# Nanobody design against the bacterial transcriptional repressor SdpR

Target sequence: MAKYDSQLDHIFAALADPTRRAILDRLSRGPATTSELAAPHDIAMPTLLAHLTKLESASLITSTKVGRVRTYARSDAAFVPVQDWLGHQSDLWTRRLDQFDSYAIQLAKDLANGT

Starting nanobody, numbered sequentially along the chain: EVQLAESGGGLVEPGGSLRLSCAASGRNANLGNMGWGRQAPGKQRELVATIFENGGTAYVDSVKGRFTISRDNAKNTVYLQMNSLKPEDTAVYYCNAQYLYIGGPVESSWGQGTQVTVSS

In silico complex, binder last:
Amino acid sequence: MAKYDSQLDHIFAALADPTRRAILDRLSRGPATTSELAAPHDIAMPTLLAHLTKLESASLITSTKVGRVRTYARSDAAFVPVQDWLGHQSDLWTRRLDQFDSYAIQLAKDLANGT
Amino acid sequence: EVQLAESGGGLVEPGGSLRLSCAASGRNANLGNMGWGRQAPGKQRELVATIFENGGTAYVDSVKGRFTISRDNAKNTVYLQMNSLKPEDTAVYYCNAQYLYIGGPVESSWGQGTQVTVSS
């Protein structure tokens, strides 16, 4: 549906970058400040901030500024449409394999009875 | 729109304790981060404590070790336990809540405020 297509496009676009995926992996272990997120990537601060903006605009992360410090956290709710879509694709693949298994079992029975 | 109702403010002596609570109500089921800000006379409102969706917390240095934020997701309620209160903590305290549109922007609301006065 158009609702999920628009949400999914935005989320997948945000995920289509190894640095942004690494940021999300770090945030899966807890909130982090901008400085903490910058340290492992050795990238310029404007580049990091652009990545964070892309993730935040897709609701994959949220942030708050407490004092002078901005802290980011991952939003697990934003992954639900992706999980649903991937689950559906996996379910379709499983049904195709089950249909083949059922057909093979019936064919084996038919051959045995025809002897 | 989310509605925020603070309670628990009052007058207390230095070294005392107060517990603030804030209930969120309204149609938005996707509450994200919640927090507490404060505004002292003649100063800008500052966020002093936040609790993230996953339970992590952040505090300003001036309240670390004295204030504890917590949330009860079943009641959509956030709490601020304030211990070892100082006159410098005197302010109107405001509840803050962020809410999520999945795949879209994060928005936030502030409550009406509750007065905390710390004086001997």
């Amino acid at each position: 549906m158009a609702k999920y297509d628009s949400q999914l496009d935005h989320i997948f676009a945000a995920l289509a970058d190894p640095t942004r995926r690494a940021i999300l992996d770090r945030l899966s272990r807890g909130p982090a400040t901008t400085s903490e997120l910058a340290a492992p990537h050795d990238i310029a601060m404007p580049t990091l901030l652009a990545h964070l903006t892309k993730l935040e605009s897709a609701s994959l992360i949220t942030s708050t500024k407490v004092g002078r410090v901005r802290t980011y956290a991952r939003s697990d709710a934003a992954f639900v449409p992706v999980q649903d879509w991937l689950g559906h694709q996996s379910d379709l693949w499983t049904r195709r394999l089950d249909q083949f298994d059922s057909y093979a079992i019936q064919l084996a029975k038919d051959l045995a009875n025809g002897t | 729109e989310v509605q925020l109702a603070e309670s628990g403010g009052g007058l207390v002596e230095p070294g005392g304790s107060l517990r603030l609570s804030c209930a969120a109500s309204g149609r938005n089921a996707n509450l994200g981060n919640m927090g507490w800000g404060r505004q002292a006379p003649g100063k800008q409102r500052e966020l002093v404590a936040t609790i993230f969706e996953n339970g992590g917390t952040a505090y300003v240095d001036s309240v670390k070790g004295r204030f504890t934020i917590s949330r009860d997701n079943a009641k959509n309620t956030v709490y601020l336990q304030m211990n070892s209160l100082k006159p410098e903590d005197t302010a109107v305290y405001y509840c803050n809540a962020q809410y999520l549109y999945i795949g879209g922007p994060v928005e936030s609301s502030w409550g009406q405020g509750t007065q905390v006065t710390v004086s001997s």

All structures and effects on binding described here are a model's predictions, and none was measured.

## CDR1 and the target helix at Ala77

The first mutant carried N30I in the binder's CDR1, where Asn30 had no consistent contact with the target. Predicted binding was essentially unchanged, and the starting design remained the baseline. Ile30 settled against target Ala77, but binder Leu47 and Thr50 lost contacts with the target's strand, which may have offset the gain.

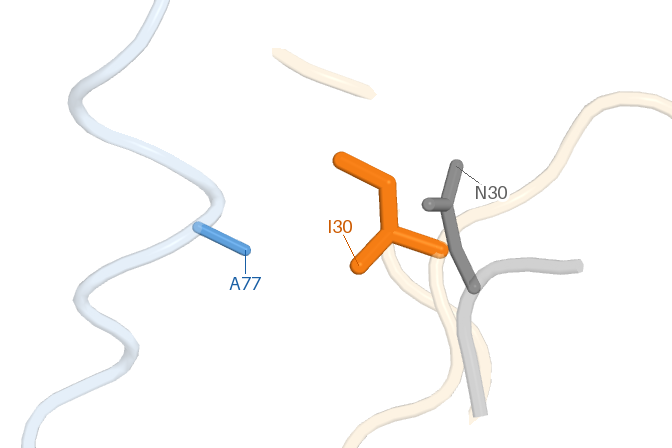
N30I near target Ala77, with the old side chain in gray, the new one in orange and the target's residues in blue. Only one of the repeated predictions is pictured each time, with dashes for its possible hydrogen bonds; the text goes by what most predictions agree on, which may be fewer bonds.

## CDR2 and CDR3 along the target's strands

N54H in CDR2 was combined with Q98N and P105S in CDR3. Binder Gln98 had hydrogen-bonded to the backbone of target Ser63, Asn54 had grazed Leu27, Gly30 and Pro31, and Pro105 had brushed Ser57. The mutant ranked lower and could not be placed reliably on the target. The shorter Asn98 may have failed to reach the strand backbone, though the other edits could also have been responsible.

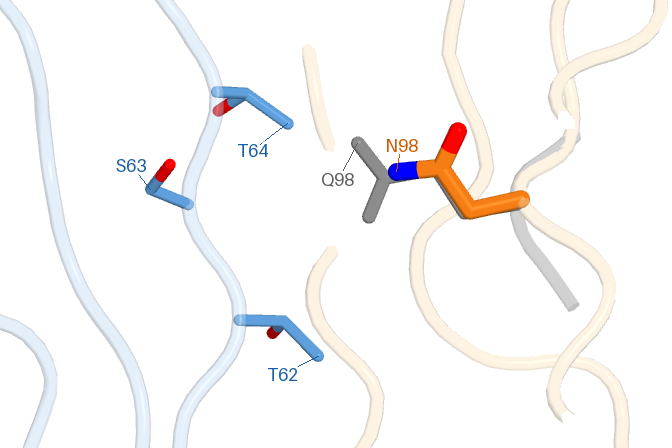
Q98N laid onto the baseline pose, with target Thr62, Ser63 and Thr64.

E53Q changed a CDR2 glutamate that had lain against target Ser75 and hydrogen-bonded to it. This was predicted to impair binding, and no convincing complex emerged. Glutamine has nearly the same shape but is neutral and a weaker hydrogen-bond acceptor, so the carboxylate itself may have mattered.

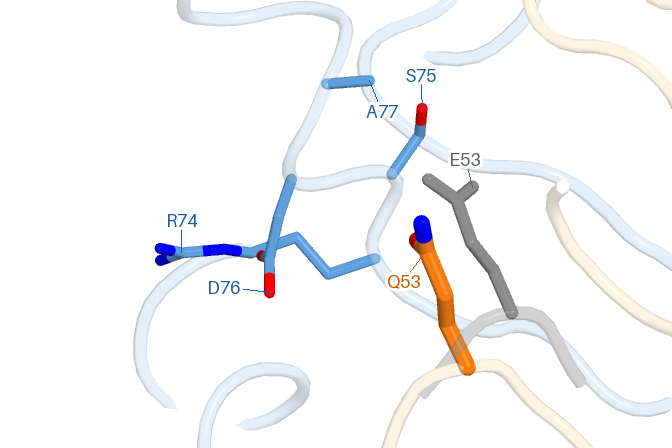
E53Q beside target Arg74, Ser75, Asp76 and Ala77.

The next mutant combined T50L, Y59Q and V106I. Binder Thr50 had rested on target Thr64 and Val66, Tyr59 had skimmed Val66, and Val106 had sat against Thr62. It was a poorer predicted binder, with no dependable placement. Larger side chains at 50 and 106 may have crowded the strand, but the edits were not tested separately.

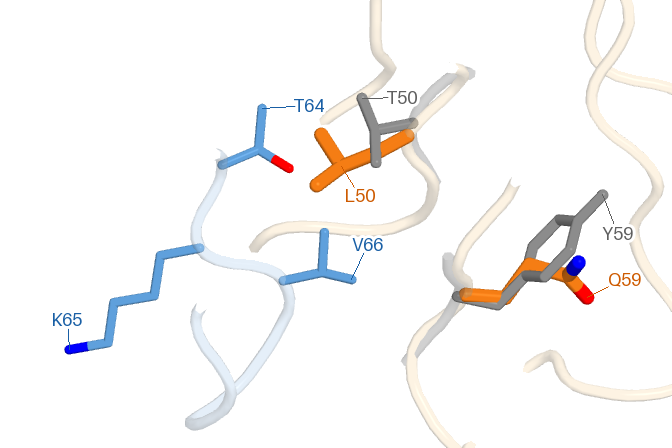
T50L and Y59Q laid onto the baseline pose, with target Thr64, Lys65 and Val66.

N54L, A58S and Y59W altered the edge of the CDR2 contact. Binder Asn54 had made only light contact around target Gly30 and Pro31, as had Ala58 and Tyr59 with Val66. Predicted binding was weaker, and the binder's position became uncertain. Such faint original contacts did not explain the loss.

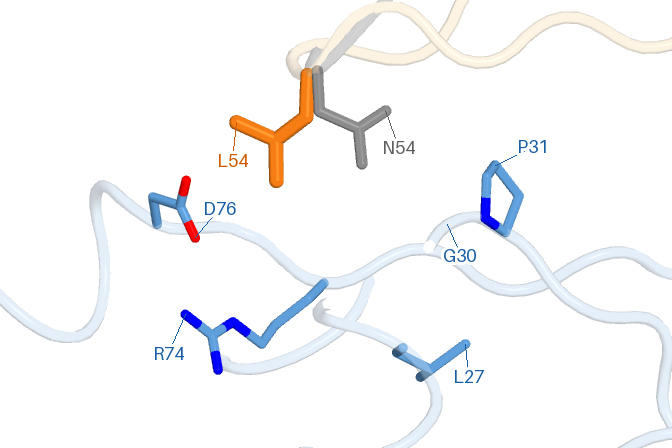
N54L laid onto the baseline pose, with target Leu27, Gly30, Pro31, Arg74 and Asp76.

F52L, E53Q and L100I came next. Binder Phe52 had covered target Pro31, Thr71 and Ala73, Glu53 had bonded to Ser75, and Leu100 had only just reached Thr62 and Ser75. The mutant ranked lower, without a trustworthy pose. Leucine may have covered the Pro31 patch less well than a flat ring, but E53Q had already been unfavorable alone and could have accounted for the result.

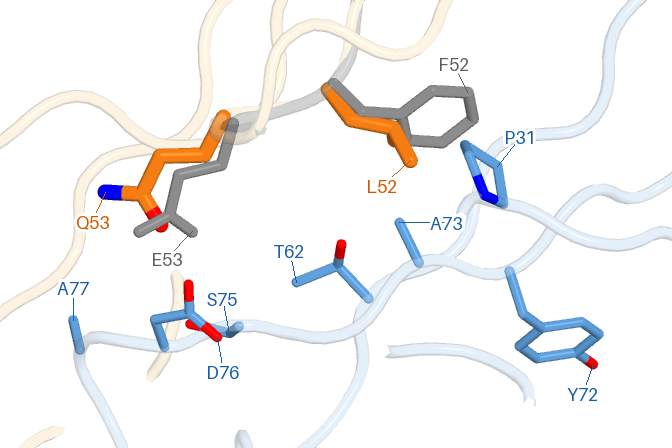
F52L and E53Q laid onto the baseline pose, with target residues including Pro31, Ala73 and Ser75.

## CDR3 between target Ser57 and Ala78

G104S added a small polar side chain to CDR3, where Gly104 had loosely bordered target residues Glu56 to Ser59. The mutant ranked about level with the baseline and was not kept. Ser104 stayed just as peripheral, while binder Pro105 gained contact with Ser57. There seemed to be room for a serine but little for it to do.

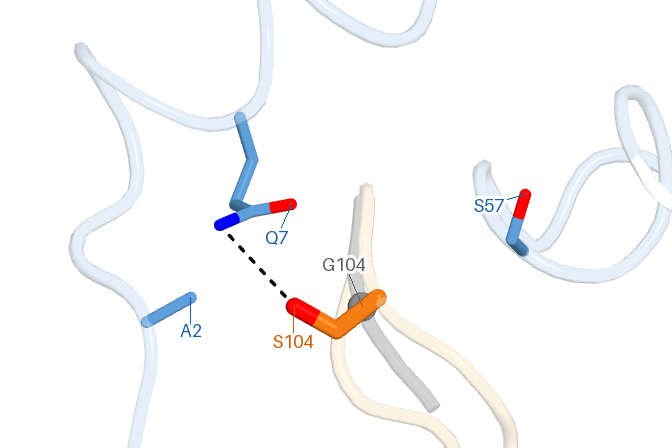
G104S with target Ala2, Gln7 and Ser57.

L100M replaced the CDR3 leucine that had made marginal contact with target Thr62 and Ser75. This was a far better predicted binder and became the baseline. Met100 nestled against Ala77 and Ala78 in the target helix. Its longer, unbranched side chain probably reached a nonpolar surface that leucine could not.

The surrounding contacts adjusted too. Binder Asn30 met Ala77, and Ala58 closed on Val66 while Leu47 and Thr50 eased away from it. Glu53 exchanged its Ser75 hydrogen bond for one to the backbone of target Asp76, bringing two negative side chains close together.

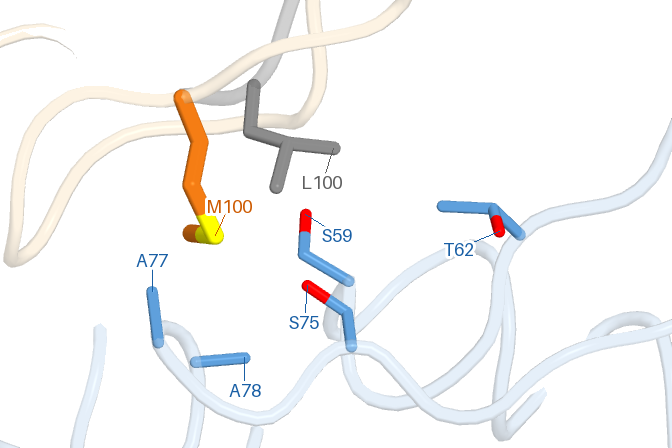
L100M with target Ser59, Thr62, Ser75, Ala77 and Ala78.

## CDR2 and CDR3 around target Val66 and Ala77

A58S, Y59W and G103D were made on the Met100 baseline. Binder Ala58 had leaned on target Val66, Tyr59 had grazed it, and Gly103 had lightly touched Tyr4, Gln7 and Pro81. Predicted binding was much weaker, with no credible pose. Asp103 may have forced a charge into a tight turn, although A58S and Y59W had also appeared together in an earlier mutant that ranked lower.

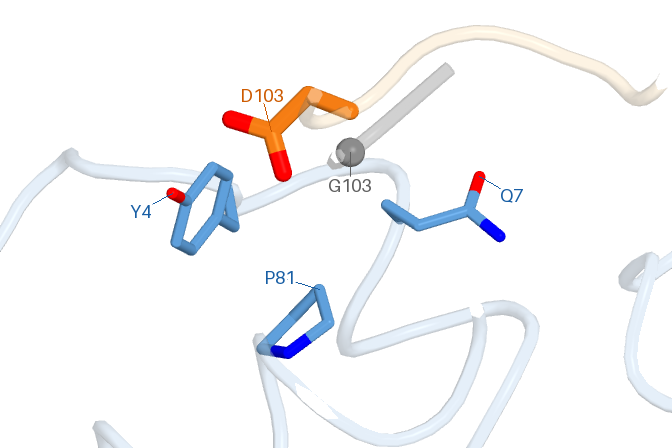
G103D laid onto the baseline pose, with target Tyr4, Gln7 and Pro81.

E53Q was then tried on this baseline, where binder Glu53 bonded to the backbone of target Asp76 and lay near its like charge. The mutant ranked far lower and again lacked a reliable placement. Removing the repulsion might have been expected to help. Glutamate's strength as an acceptor may have mattered more, though the contacts did not settle the question.

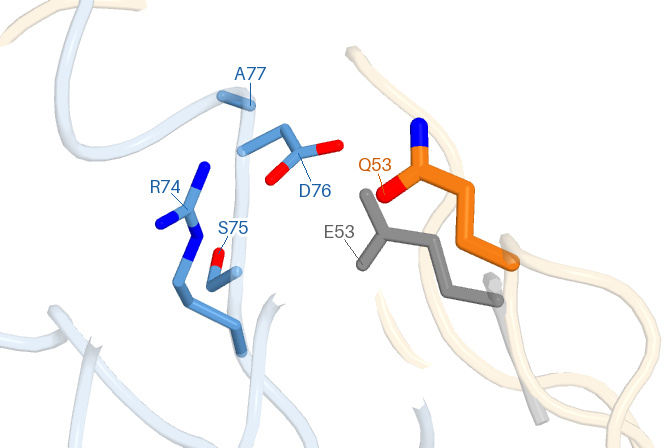
E53Q on the Met100 baseline, with target Arg74, Ser75, Asp76 and Ala77.

Another mutant joined A58V and Y59E with P105A. Binder Ala58 had sat against target Val66 with Tyr59 at the fringe, and Pro105 had brushed Ser59. The combination was predicted to impair binding greatly. Val58 touched both Val66 and Thr71, but Glu59 stayed marginal and Ala105 had no lasting contact. The whole binder shifted, and Gln98 lost its hydrogen bond to the Ser63 backbone. That displacement probably outweighed the new contacts, though it could not be traced to one edit.

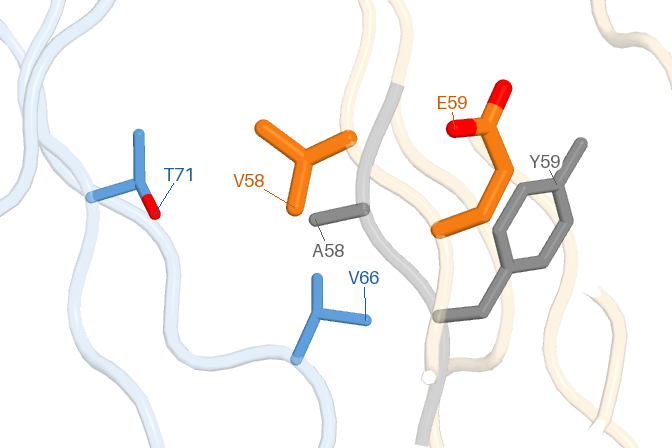
A58V and Y59E with target Val66 and Thr71.

I102T changed a CDR3 isoleucine that had fitted against target Tyr4, Ala77 and Val80. The result was a much poorer predicted binder. Thr102 retained only the Val80 contact. Threonine is also beta-branched, but it is shorter and carries a hydroxyl, so this patch appeared to need a larger nonpolar side chain.

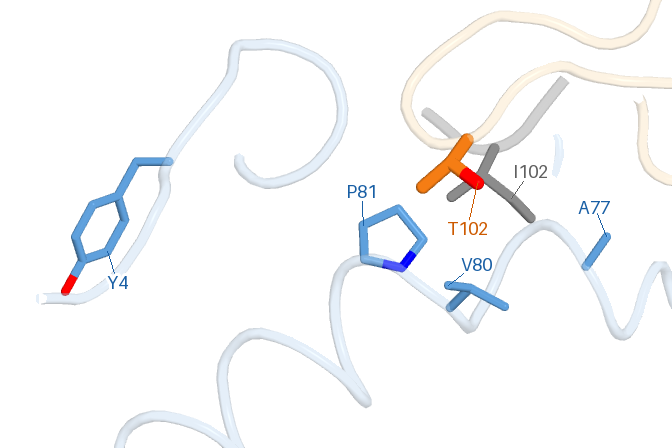
I102T with target Tyr4, Ala77, Val80 and Pro81.

T50H, F52Q and P105R were introduced together. Binder Thr50 had by then only skimmed target Thr64 and Val66, Phe52 had still covered Pro31, Thr71 and Ala73, and Pro105 had grazed Ser59. The mutant ranked far lower, and no well-defined complex was found. A polar glutamine plausibly suited the largely nonpolar Phe52 site poorly, but the other edits may have contributed.

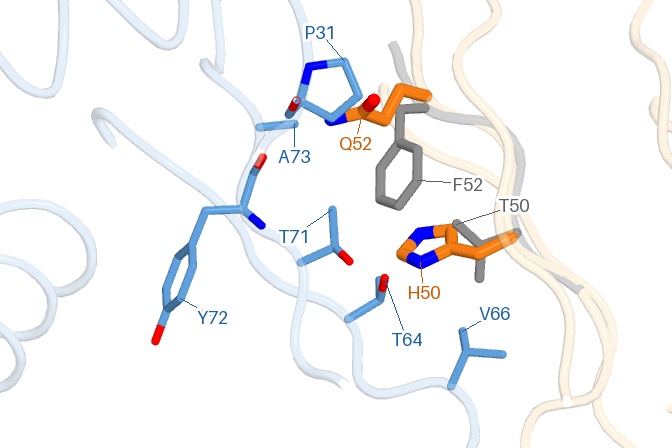
F52Q and T50H laid onto the baseline pose, with target residues including Pro31, Thr64, Val66 and Ala73.

## The CDR3 loop near target Ser59 and Ala77

P105F altered only the CDR3 proline, which had been in slight contact with target Ser59. Predicted binding was far weaker. Phe105 found no stable partner, and the binder moved, bringing Phe52 and Met100 onto Thr62 while Asn30 left Ala77 and Ala58 left Val66. Proline restricts the backbone, so its value probably lay in shaping CDR3. Consistent with this, every mutant that replaced it ranked lower.

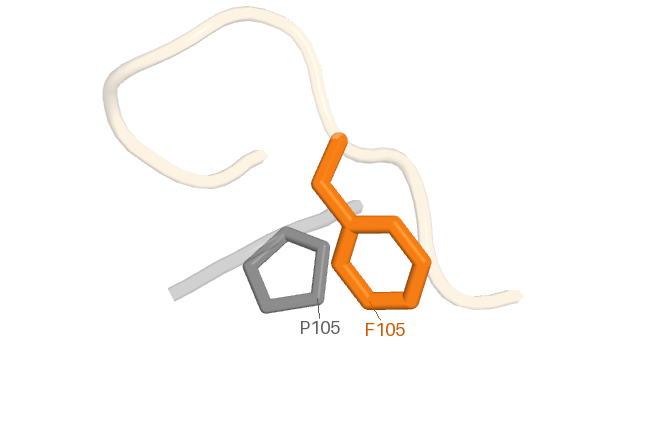
P105F with the baseline binder laid onto the new pose, where no target residue is close enough to be drawn.

M100S shortened the binder side chain that had lain across target Ala77 and Ala78. This was predicted to impair binding severely. Ser100 scarcely reached Ala77, and binder Ile102 lost its contact with that residue too. Methionine therefore seemed both to cover the helix and to support its CDR3 neighbor.

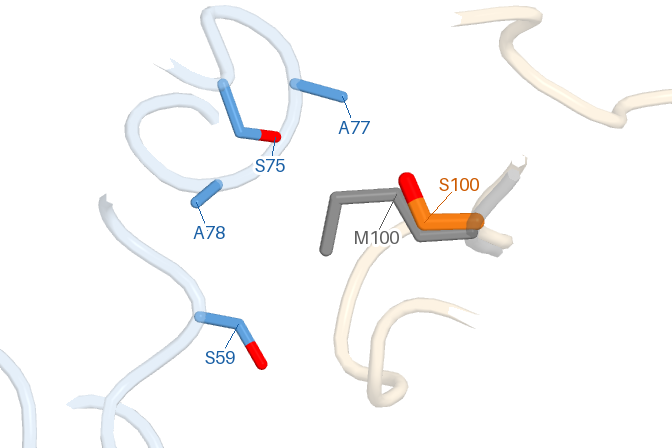
M100S with target Ser59, Ser75, Ala77 and Ala78.

## The CDR loops at target Pro31 and Ala77

N30I and G32L in CDR1 were paired with G56E in CDR2. Binder Asn30 had rested against target Ala77, Gly32 had lacked a regular contact, and Gly56 had just touched Pro31. The mutant ranked higher and became the baseline.

Ile30 kept the Ala77 contact, Leu32 lightly met Thr62 and Ser75, and Glu56 lay against Pro31, presumably through its methylene groups. Binder Glu53 lost both its hydrogen bond and its like-charge encounter with Asp76, and Ala58 lost its close fit to Val66. Added surface coverage and reduced repulsion may both have helped. No edit could be credited alone, and N30I had made little difference on the starting design.

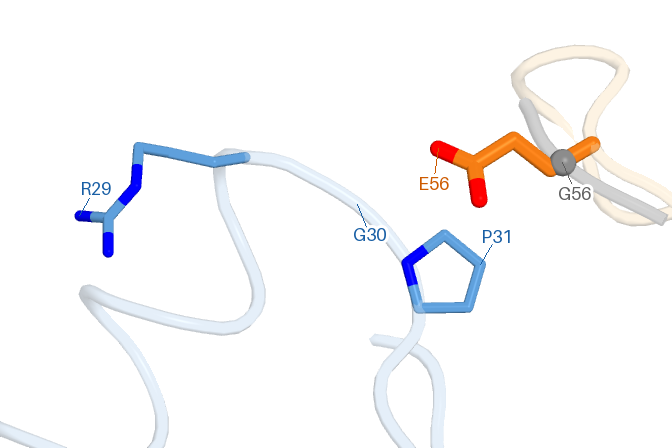
G56E with target Arg29, Gly30 and Pro31.

T50E, M100L and I102F were applied to this baseline. Binder Thr50 had contacted target Thr64, Met100 had covered Ala77 and Ala78, and Ile102 had met Tyr4, Ala77 and Val80. The mutant was a far poorer predicted binder, with an unresolved position on the target. Returning to leucine probably gave up methionine's reach, while a charge at 50 or a bulky ring at 102 may have added to the loss.

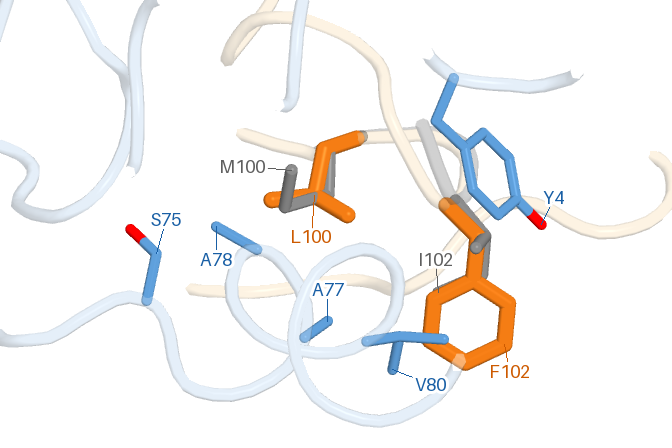
I102F and M100L laid onto the baseline pose, with target Tyr4, Ser75, Ala77, Ala78 and Val80.

## The whole interface

The best design carried N30I, G32L, G56E and L100M. It ranked far higher than the starting nanobody, and its interface was predicted with confidence.

Final sequence: EVQLAESGGGLVEPGGSLRLSCAASGRNAILLNMGWGRQAPGKQRELVATIFENGETAYVDSVKGRFTISRDNAKNTVYLQMNSLKPEDTAVYYCNAQYMYIGGPVESSWGQGTQVTVSS

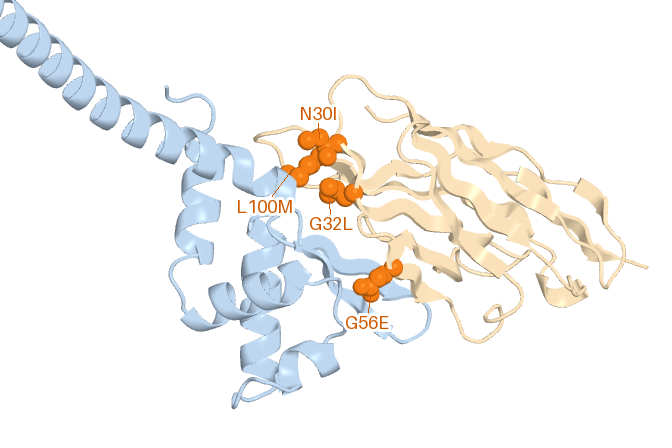
The final complex, with the target in pale blue, the binder in pale orange and the side chains that differ from the start as orange spheres.

## What SdpR wants from a binder

The predictions favored nonpolar coverage of the target helix at Ala77, Ala78 and Val80, along with nearby Tyr4. The clearest preferences were for a long, flexible methionine at binder position 100 and for isoleucine over threonine at 102. Ile30 bordered the same patch.

Along the target's strands, the best model had hydrogen bonds from binder Asn33 to Thr62 and from Gln98 to the Ser63 backbone. Binder Leu47, Thr50, Val60 and Val106 lay against Thr62, Thr64 and Val66, while aromatic Phe52 covered Pro31, Thr71 and Ala73, with Glu56 also against Pro31. Support for these side chains was less direct, since none was changed alone.

The predictions also favored keeping binder Pro105 and Glu53, although neither had a prominent contact in the final model. They argued against small polar residues at 100 or 102, glutamine at 53 and replacement of the proline at 105. Larger or charged residues at 50 also appeared only in lower-ranking mutants, but always alongside other edits.